Editing a nanobody against a Lactococcus DUF956 family protein

The target is a DUF956 family protein from Lactococcus sp. NH2-7C: MELTAAASALIGAAVSGKLELGDEGFVFHYGKQNGGSSLFFAWSEIDKLELSISFRGRLKKIFAVFVRGNVFRFTSDEVSPILKLMRERIGSSKMIRARNLFSPFVIFGK

The starting nanobody, numbered sequentially like the target, is: QVQLVESGGGLVQAGGSLRLSCAASGATLSTYVVTWFRQAPGKEREFVAAVFRSGSFATYLPSVKGRFTISRDNAKNTVYLQMSSLKPEDTAVYYCGGRSQGGYVNLDDPDYWGQGTQVTVSS

Every structure and binding outcome here is computed, and none is measured.

Problem: The starting nanobody is the first baseline. In its CDR3, Val105 pairs backbones with target Phe40, and Asn106 rests on target Leu39. What does Val105Ile/Asn106Asp do?

Solution: The pair is predicted to diminish binding, so the baseline stays. Both interactions persist, and Ile105 also leans on Phe40. These contacts do not explain the setback.

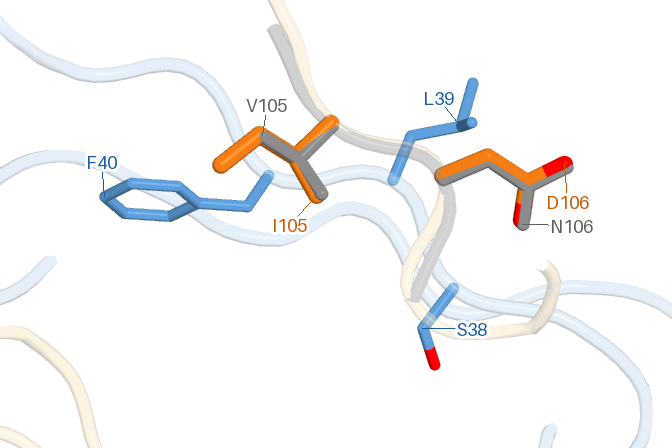
Val105Ile/Asn106Asp by target Ser38, Leu39 and Phe40, with old side chains gray, new ones orange and target residues blue. These views use one predicted model apiece and draw its polar contacts as dashes; the description keeps to bonds found in a majority of the models.

Problem: Asp108 in CDR3 hydrogen-bonds to target Ser37 and the backbone of target Ser38. How does Asp108Asn fare?

Solution: It is predicted to improve binding and joins the baseline. Asn108 bonds to the backbones of target Gly36 and Ser38. An amide can donate hydrogen bonds as well as accept them, which may suit this stretch of backbone.

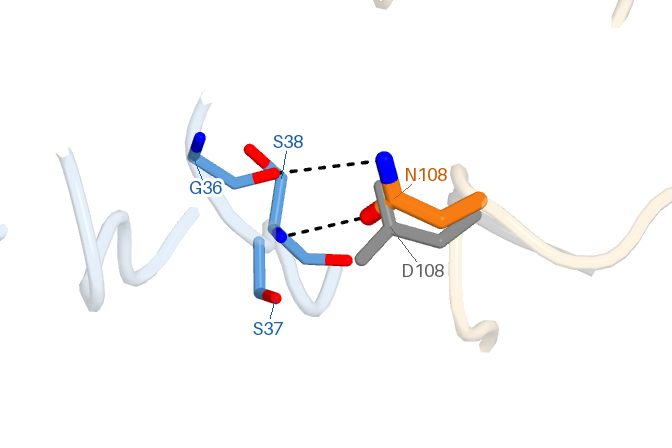
Asp108Asn by target Gly36, Ser37 and Ser38.

Problem: Ser54 in CDR2 hydrogen-bonds to target Glu24 through both backbone and side chain, while Asn106 touches target Leu39. What follows from Ser54Asp/Asn106Thr?

Solution: This round comes out far behind in the prediction. Thr106 still meets Leu39, but Asp54 loses the bonds and puts a negative charge beside Glu24. Repulsion is a likely cause, though neither edit is tested alone.

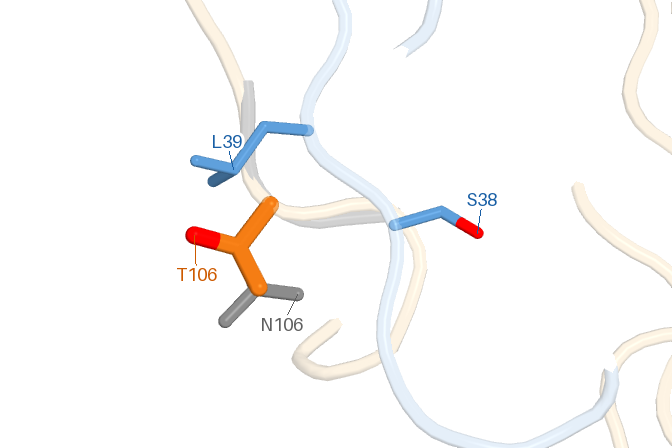
Asn106Thr by target Ser38 and Leu39.

Problem: Arg53 in CDR2 bonds to target Glu24 through its backbone, and Gly102 in CDR3 has no lasting contact. What about Arg53Gln/Gly102Arg?

Solution: The pair is expected to help, and both edits enter the baseline. Gln53 keeps the backbone bond, while Arg102 sits near target Arg68, a like charge. The contacts offer no clear reason for the gain.

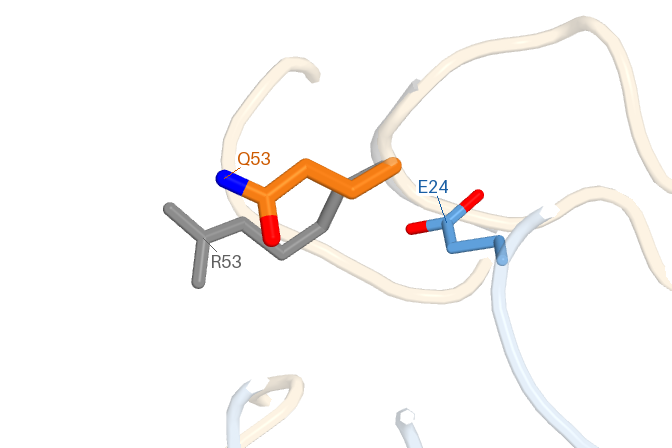
Arg53Gln by target Glu24.

Problem: Thr59 in CDR2 hydrogen-bonds to target Glu20 and His29. Asn108 bonds to the target backbone at Gly36 and Ser38. How does Thr59Arg/Asn108His compare?

Solution: It is computed to be strongly unfavorable. Arg59 forms a salt bridge with Glu20 and still bonds to His29, but His108 loses the backbone bonds and binder Phe52 leaves target Val27. Those losses may outweigh the new charge pair.

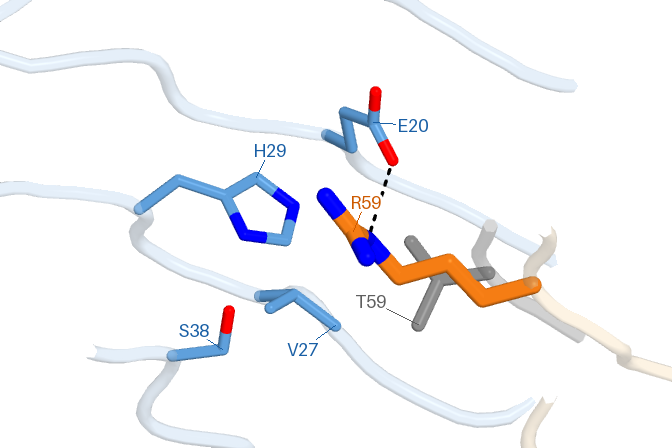
Thr59Arg by target Glu20, Val27, His29 and Ser38.

Problem: In CDR3, the backbone of Gly103 bonds to target Glu45. Leu107 pairs backbones with target Ser38 and lies against target Phe40. What does Gly103Leu/Leu107Ile do?

Solution: It is predicted to impair binding severely. Leu103 touches target Arg68 and gives up the Glu45 bond, while Ile107 keeps the backbone pairing but misses Phe40. Either loss could matter.

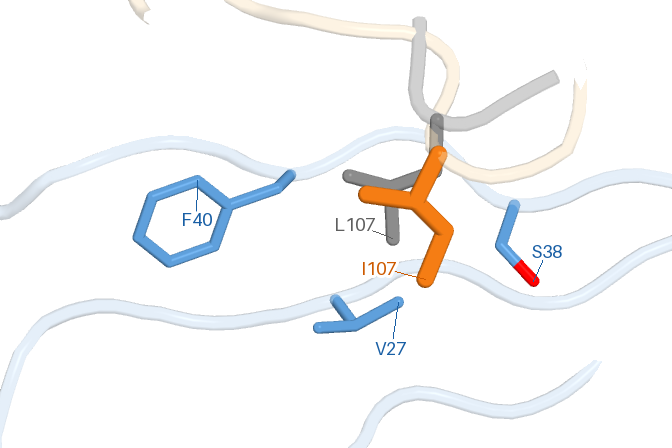
Leu107Ile by target Val27, Ser38 and Phe40.

Problem: Ser54 bonds to target Glu24, and Leu107 contacts target Ser38 and Phe40. What happens with Ser54His/Leu107Thr?

Solution: These edits are expected to hurt a great deal. His54 keeps only the backbone hydrogen bond. Thr107 still reaches Phe40, but binder Phe57, Gln101 and Val105 lose touch with that ring, suggesting disturbed packing around it.

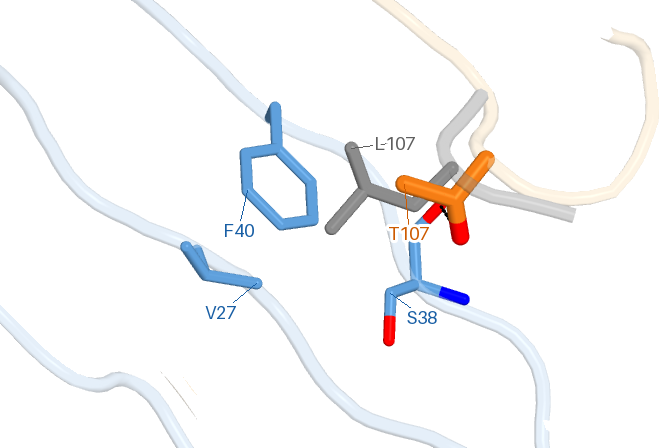
Leu107Thr by target Val27, Ser38 and Phe40.

Problem: Phe52 in CDR2 lies against target Val27 and Phe40. How does Phe52Leu fare?

Solution: Binding is predicted to diminish sharply. Leu52 touches target Glu24 and Phe40 but no longer Val27. The broad aromatic ring probably covers this hydrophobic patch more fully.

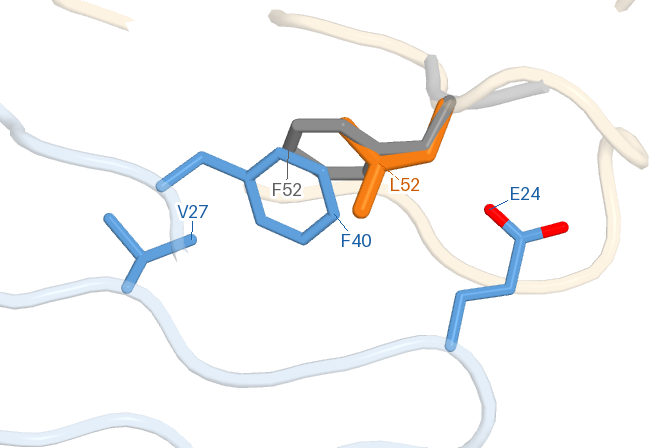
Phe52Leu by target Glu24, Val27 and Phe40.

Problem: Ala58 in CDR2 only grazes target Glu20. What is the effect of Ala58Thr?

Solution: The edit comes out behind in the prediction. Thr58 makes no consistent target contact, so the interface gives little explanation. A branched side chain might alter the local backbone.

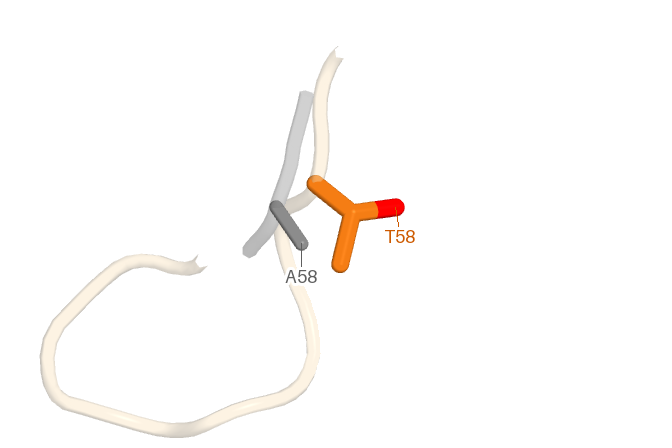
Ala58Thr, with no target residue near enough to draw.

Problem: Thr59 bonds to target Glu20 and His29, while Leu107 meets target Ser38 and Phe40. What does Thr59Glu/Leu107Ile bring?

Solution: The round is computed to be highly unfavorable. Glu59 keeps a bond to His29 but faces the like charge of Glu20, and Ile107 again misses Phe40. Both changes plausibly contribute.

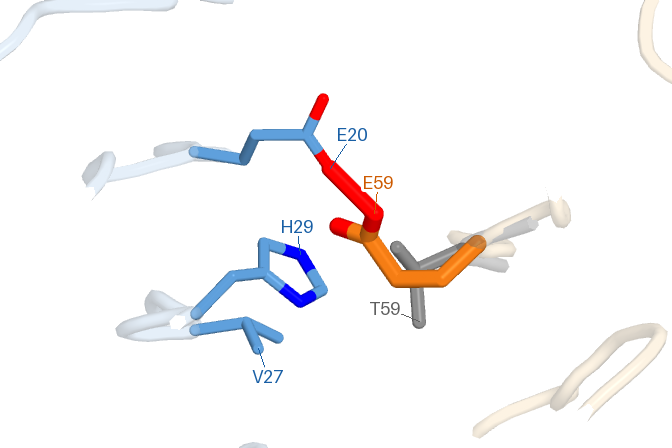
Thr59Glu by target Glu20, Val27 and His29.

Problem: Gly103 bonds to target Glu45, and Asn106 rests on target Leu39. How does Gly103Ser/Asn106Ser compare with the baseline?

Solution: It falls far behind in the prediction. Ser103 meets target Val67 and Arg68 without the Glu45 bond, Ser106 only skims the target, and binder Leu107 loses target Phe40. Even a small side chain at 103 may displace the loop, though Ser106 could share responsibility.

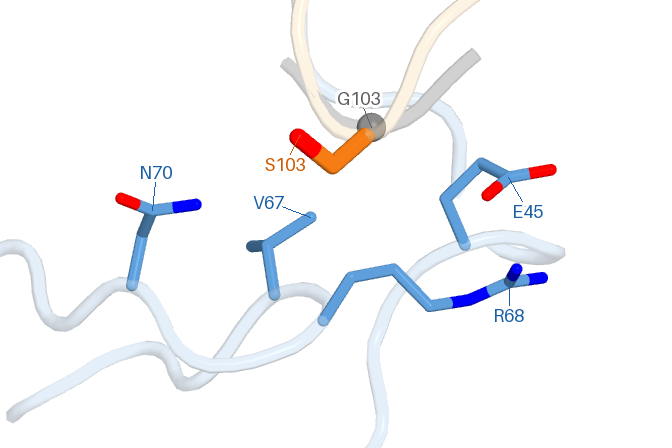
Gly103Ser by target Glu45, Val67, Arg68 and Asn70.

Problem: Phe52 covers target Val27 and Phe40. Tyr104 in CDR3 nestles among target Leu39, Phe41, Asn70 and Phe72. What about Phe52Leu/Tyr104Gln?

Solution: The pair is predicted to impair binding greatly. Leu52 again misses Val27, and Gln104 keeps only Phe41 and Phe72. Since Phe52Leu alone carries a large predicted penalty, the cost of replacing the tyrosine is uncertain.

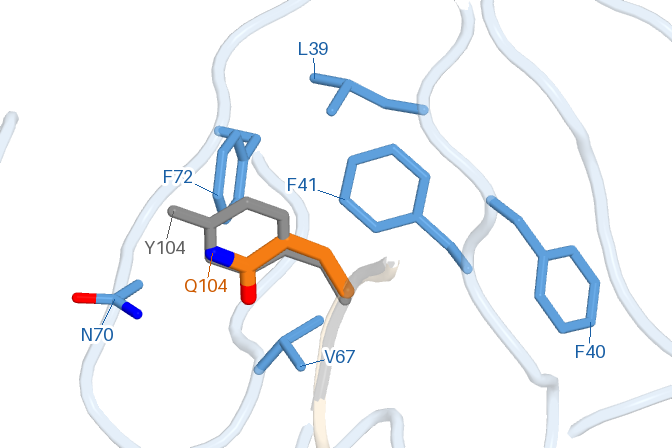
Tyr104Gln among target Leu39, Phe40, Phe41, Val67, Asn70 and Phe72.

Problem: Leu107 contacts target Ser38 and Phe40, and Asn108 bonds to the target backbone at Gly36 and Ser38. What does Leu107Asn/Asn108His do?

Solution: It is expected to hurt badly. Asn107 adds hydrogen bonds to Ser38, and His108 trades its backbone bonds for one to target Ser37. Binder Phe57 and Gln101 lose Phe40, so the new polar contacts may come at the expense of packing.

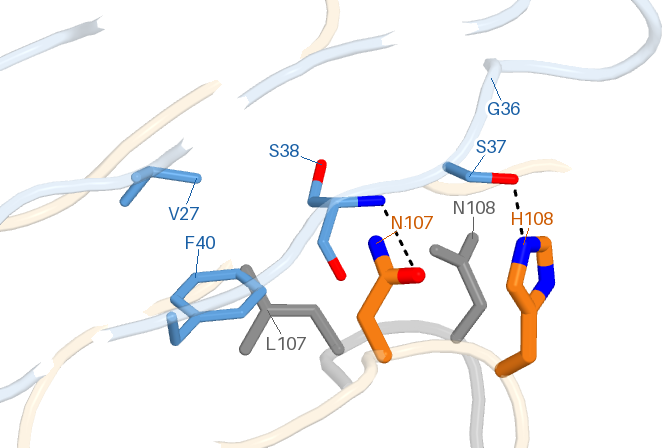
Leu107Asn/Asn108His by target Val27, Gly36, Ser37, Ser38 and Phe40.

Problem: Leu107 sits against target Ser38 and Phe40. How does Leu107Gln fare on its own?

Solution: The edit is predicted to diminish binding steeply. Gln107 bonds to the backbone of target Gly36 and still touches Phe40, but binder Phe57 and Gln101 lose that ring, and Asn108 loses its Ser38 bond. Similar rearrangements around Phe40 accompany threonine and asparagine, and isoleucine misses the ring, so both leucine's shape and its hydrophobicity seem to matter.

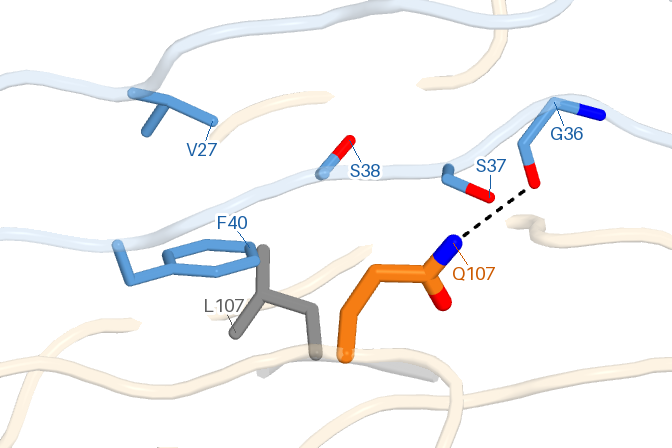
Leu107Gln by target Val27, Gly36, Ser37, Ser38 and Phe40.

Problem: Gly103 bonds through its backbone to target Glu45. What does Gly103Leu do alone?

Solution: It is computed to be very unfavorable. Leu103 again exchanges that bond for contact with target Arg68, and binder Tyr104 loses target Asn70. As serine also loses the bond, the loop may need glycine's small size or backbone freedom.

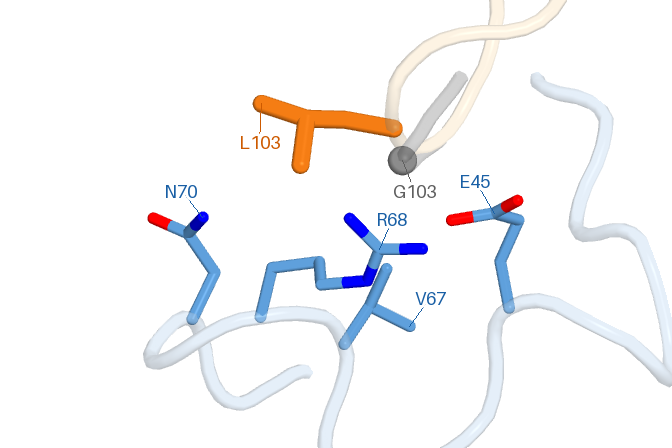
Gly103Leu by target Glu45, Val67, Arg68 and Asn70.

Problem: Phe57 in CDR2 touches target Gly22, Glu24, Val27 and Phe40. What follows from Phe57His?

Solution: Predicted binding is about unchanged, and the baseline stays. His57 leaves Val27 and Phe40, lies along the target loop at Gly22, Glu24 and Gly25, and bonds to the Glu24 backbone. That bond may offset the lost hydrophobic contact.

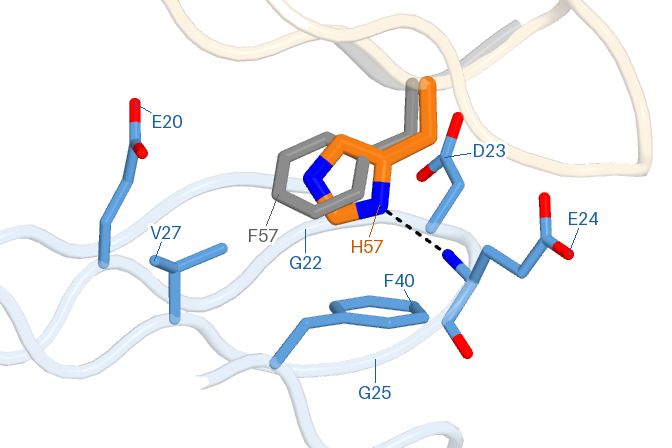
Phe57His by target Gly22, Glu24, Gly25, Val27 and Phe40.

Problem: Tyr104 contacts target Leu39, Phe41, Asn70 and Phe72, while Val105 pairs with and leans on target Phe40. How does Tyr104Leu/Val105Leu compare?

Solution: The prediction puts it far behind. Leu105 keeps its contacts, but Leu104 trades Leu39 and Asn70 for target Val67, and binder Gly103 switches its bond from target Glu45 to Ala42. Leucine may fill the tyrosine's site poorly, although the edits are not separated.

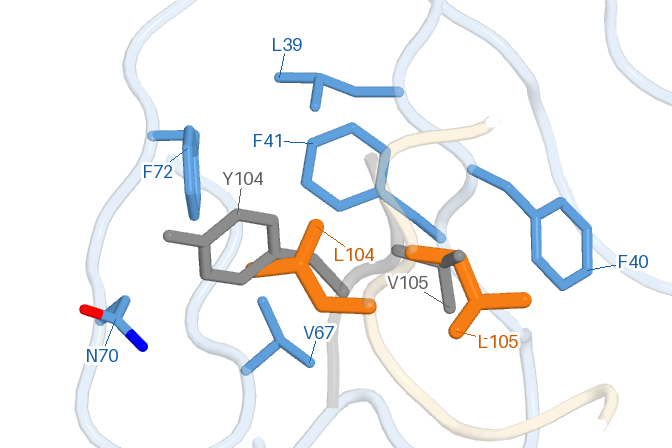
Tyr104Leu/Val105Leu among target Leu39, Phe40, Phe41, Val67, Asn70 and Phe72.

Problem: Asn106 rests on target Leu39. What does Asn106Asp do alone?

Solution: It is computed to be roughly neutral and is not kept. Asp106, similar in shape, preserves the contact. This hints that Val105Ile caused the first round's setback, though the baseline has since changed.

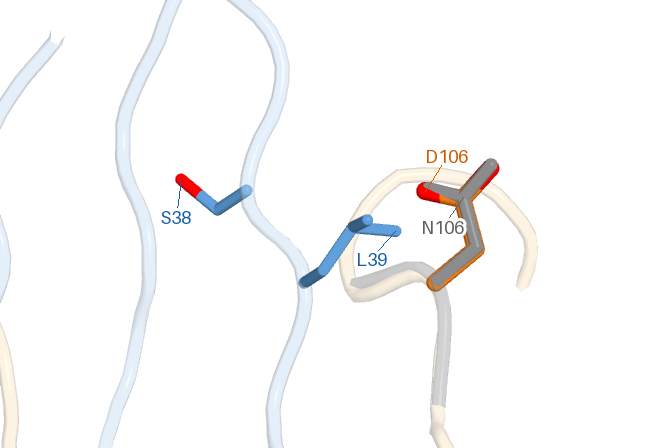
Asn106Asp by target Ser38 and Leu39.

Problem: Gln53 bonds through its backbone to target Glu24, and Phe57 touches target Gly22, Glu24, Val27 and Phe40. What about Gln53Arg/Phe57Gln?

Solution: The pair is predicted to boost binding and becomes the baseline. The restored Arg53 keeps the backbone bond, while Gln57 touches Gly22 and hydrogen-bonds to the backbones of target Asp23, Glu24 and Gly25. A flexible amide plausibly suits this loop, but Arg53 may also contribute near its acidic residues.

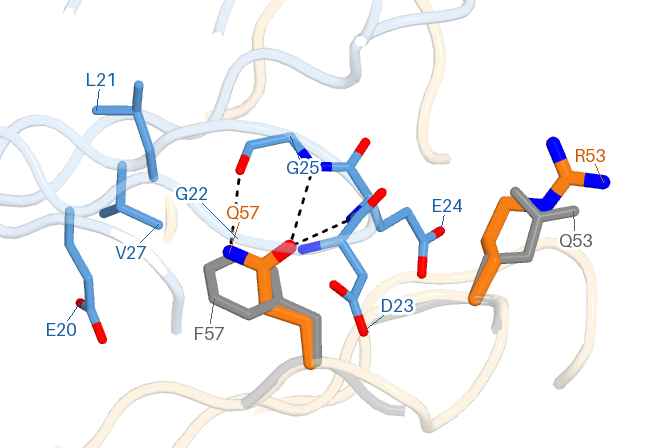
Gln53Arg/Phe57Gln by target Gly22, Asp23, Glu24 and Gly25.

The best design carries Phe57Gln/Gly102Arg/Asp108Asn and comes out far ahead of the start, with a confidently predicted interface: QVQLVESGGGLVQAGGSLRLSCAASGATLSTYVVTWFRQAPGKEREFVAAVFRSGSQATYLPSVKGRFTISRDNAKNTVYLQMSSLKPEDTAVYYCGGRSQRGYVNLNDPDYWGQGTQVTVSS

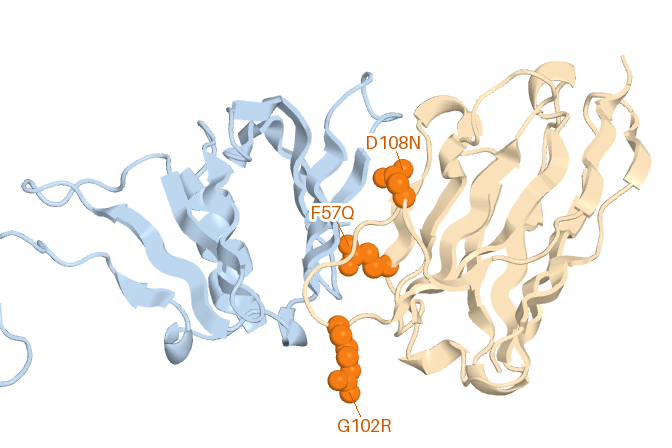
The final complex, with the target pale blue, the binder pale orange and side chains that differ from the start as orange spheres.

The predictions favor a binder whose CDR3 pairs backbones with the target strand at Ser38 and Phe40, through binder Leu107 and Val105. Around target Phe40 they favor hydrophobic side chains of specific shape: leucine at binder 107, and phenylalanine at 52 to reach target Val27 too. They also favor glycine at binder 103 and, less certainly, tyrosine at 104 against target Leu39, Phe41 and Phe72.

At the edges, the predictions favor neutral polar groups. Binder Asn108 and Gln57 bond to the backbone in and beside target loops, Ser54 to target Glu24, and Thr59 to target Glu20 and His29. The evidence for the last three comes from paired edits, and the role of binder Arg102 remains unexplained.

The predictions discourage polar replacements for binder Leu107, side chains at 103, threonine at 58 and, from paired edits only, acids facing target Glu20 or Glu24. An added salt bridge or hydrogen bond does not rescue predicted binding in the rounds where the surrounding packing shifts.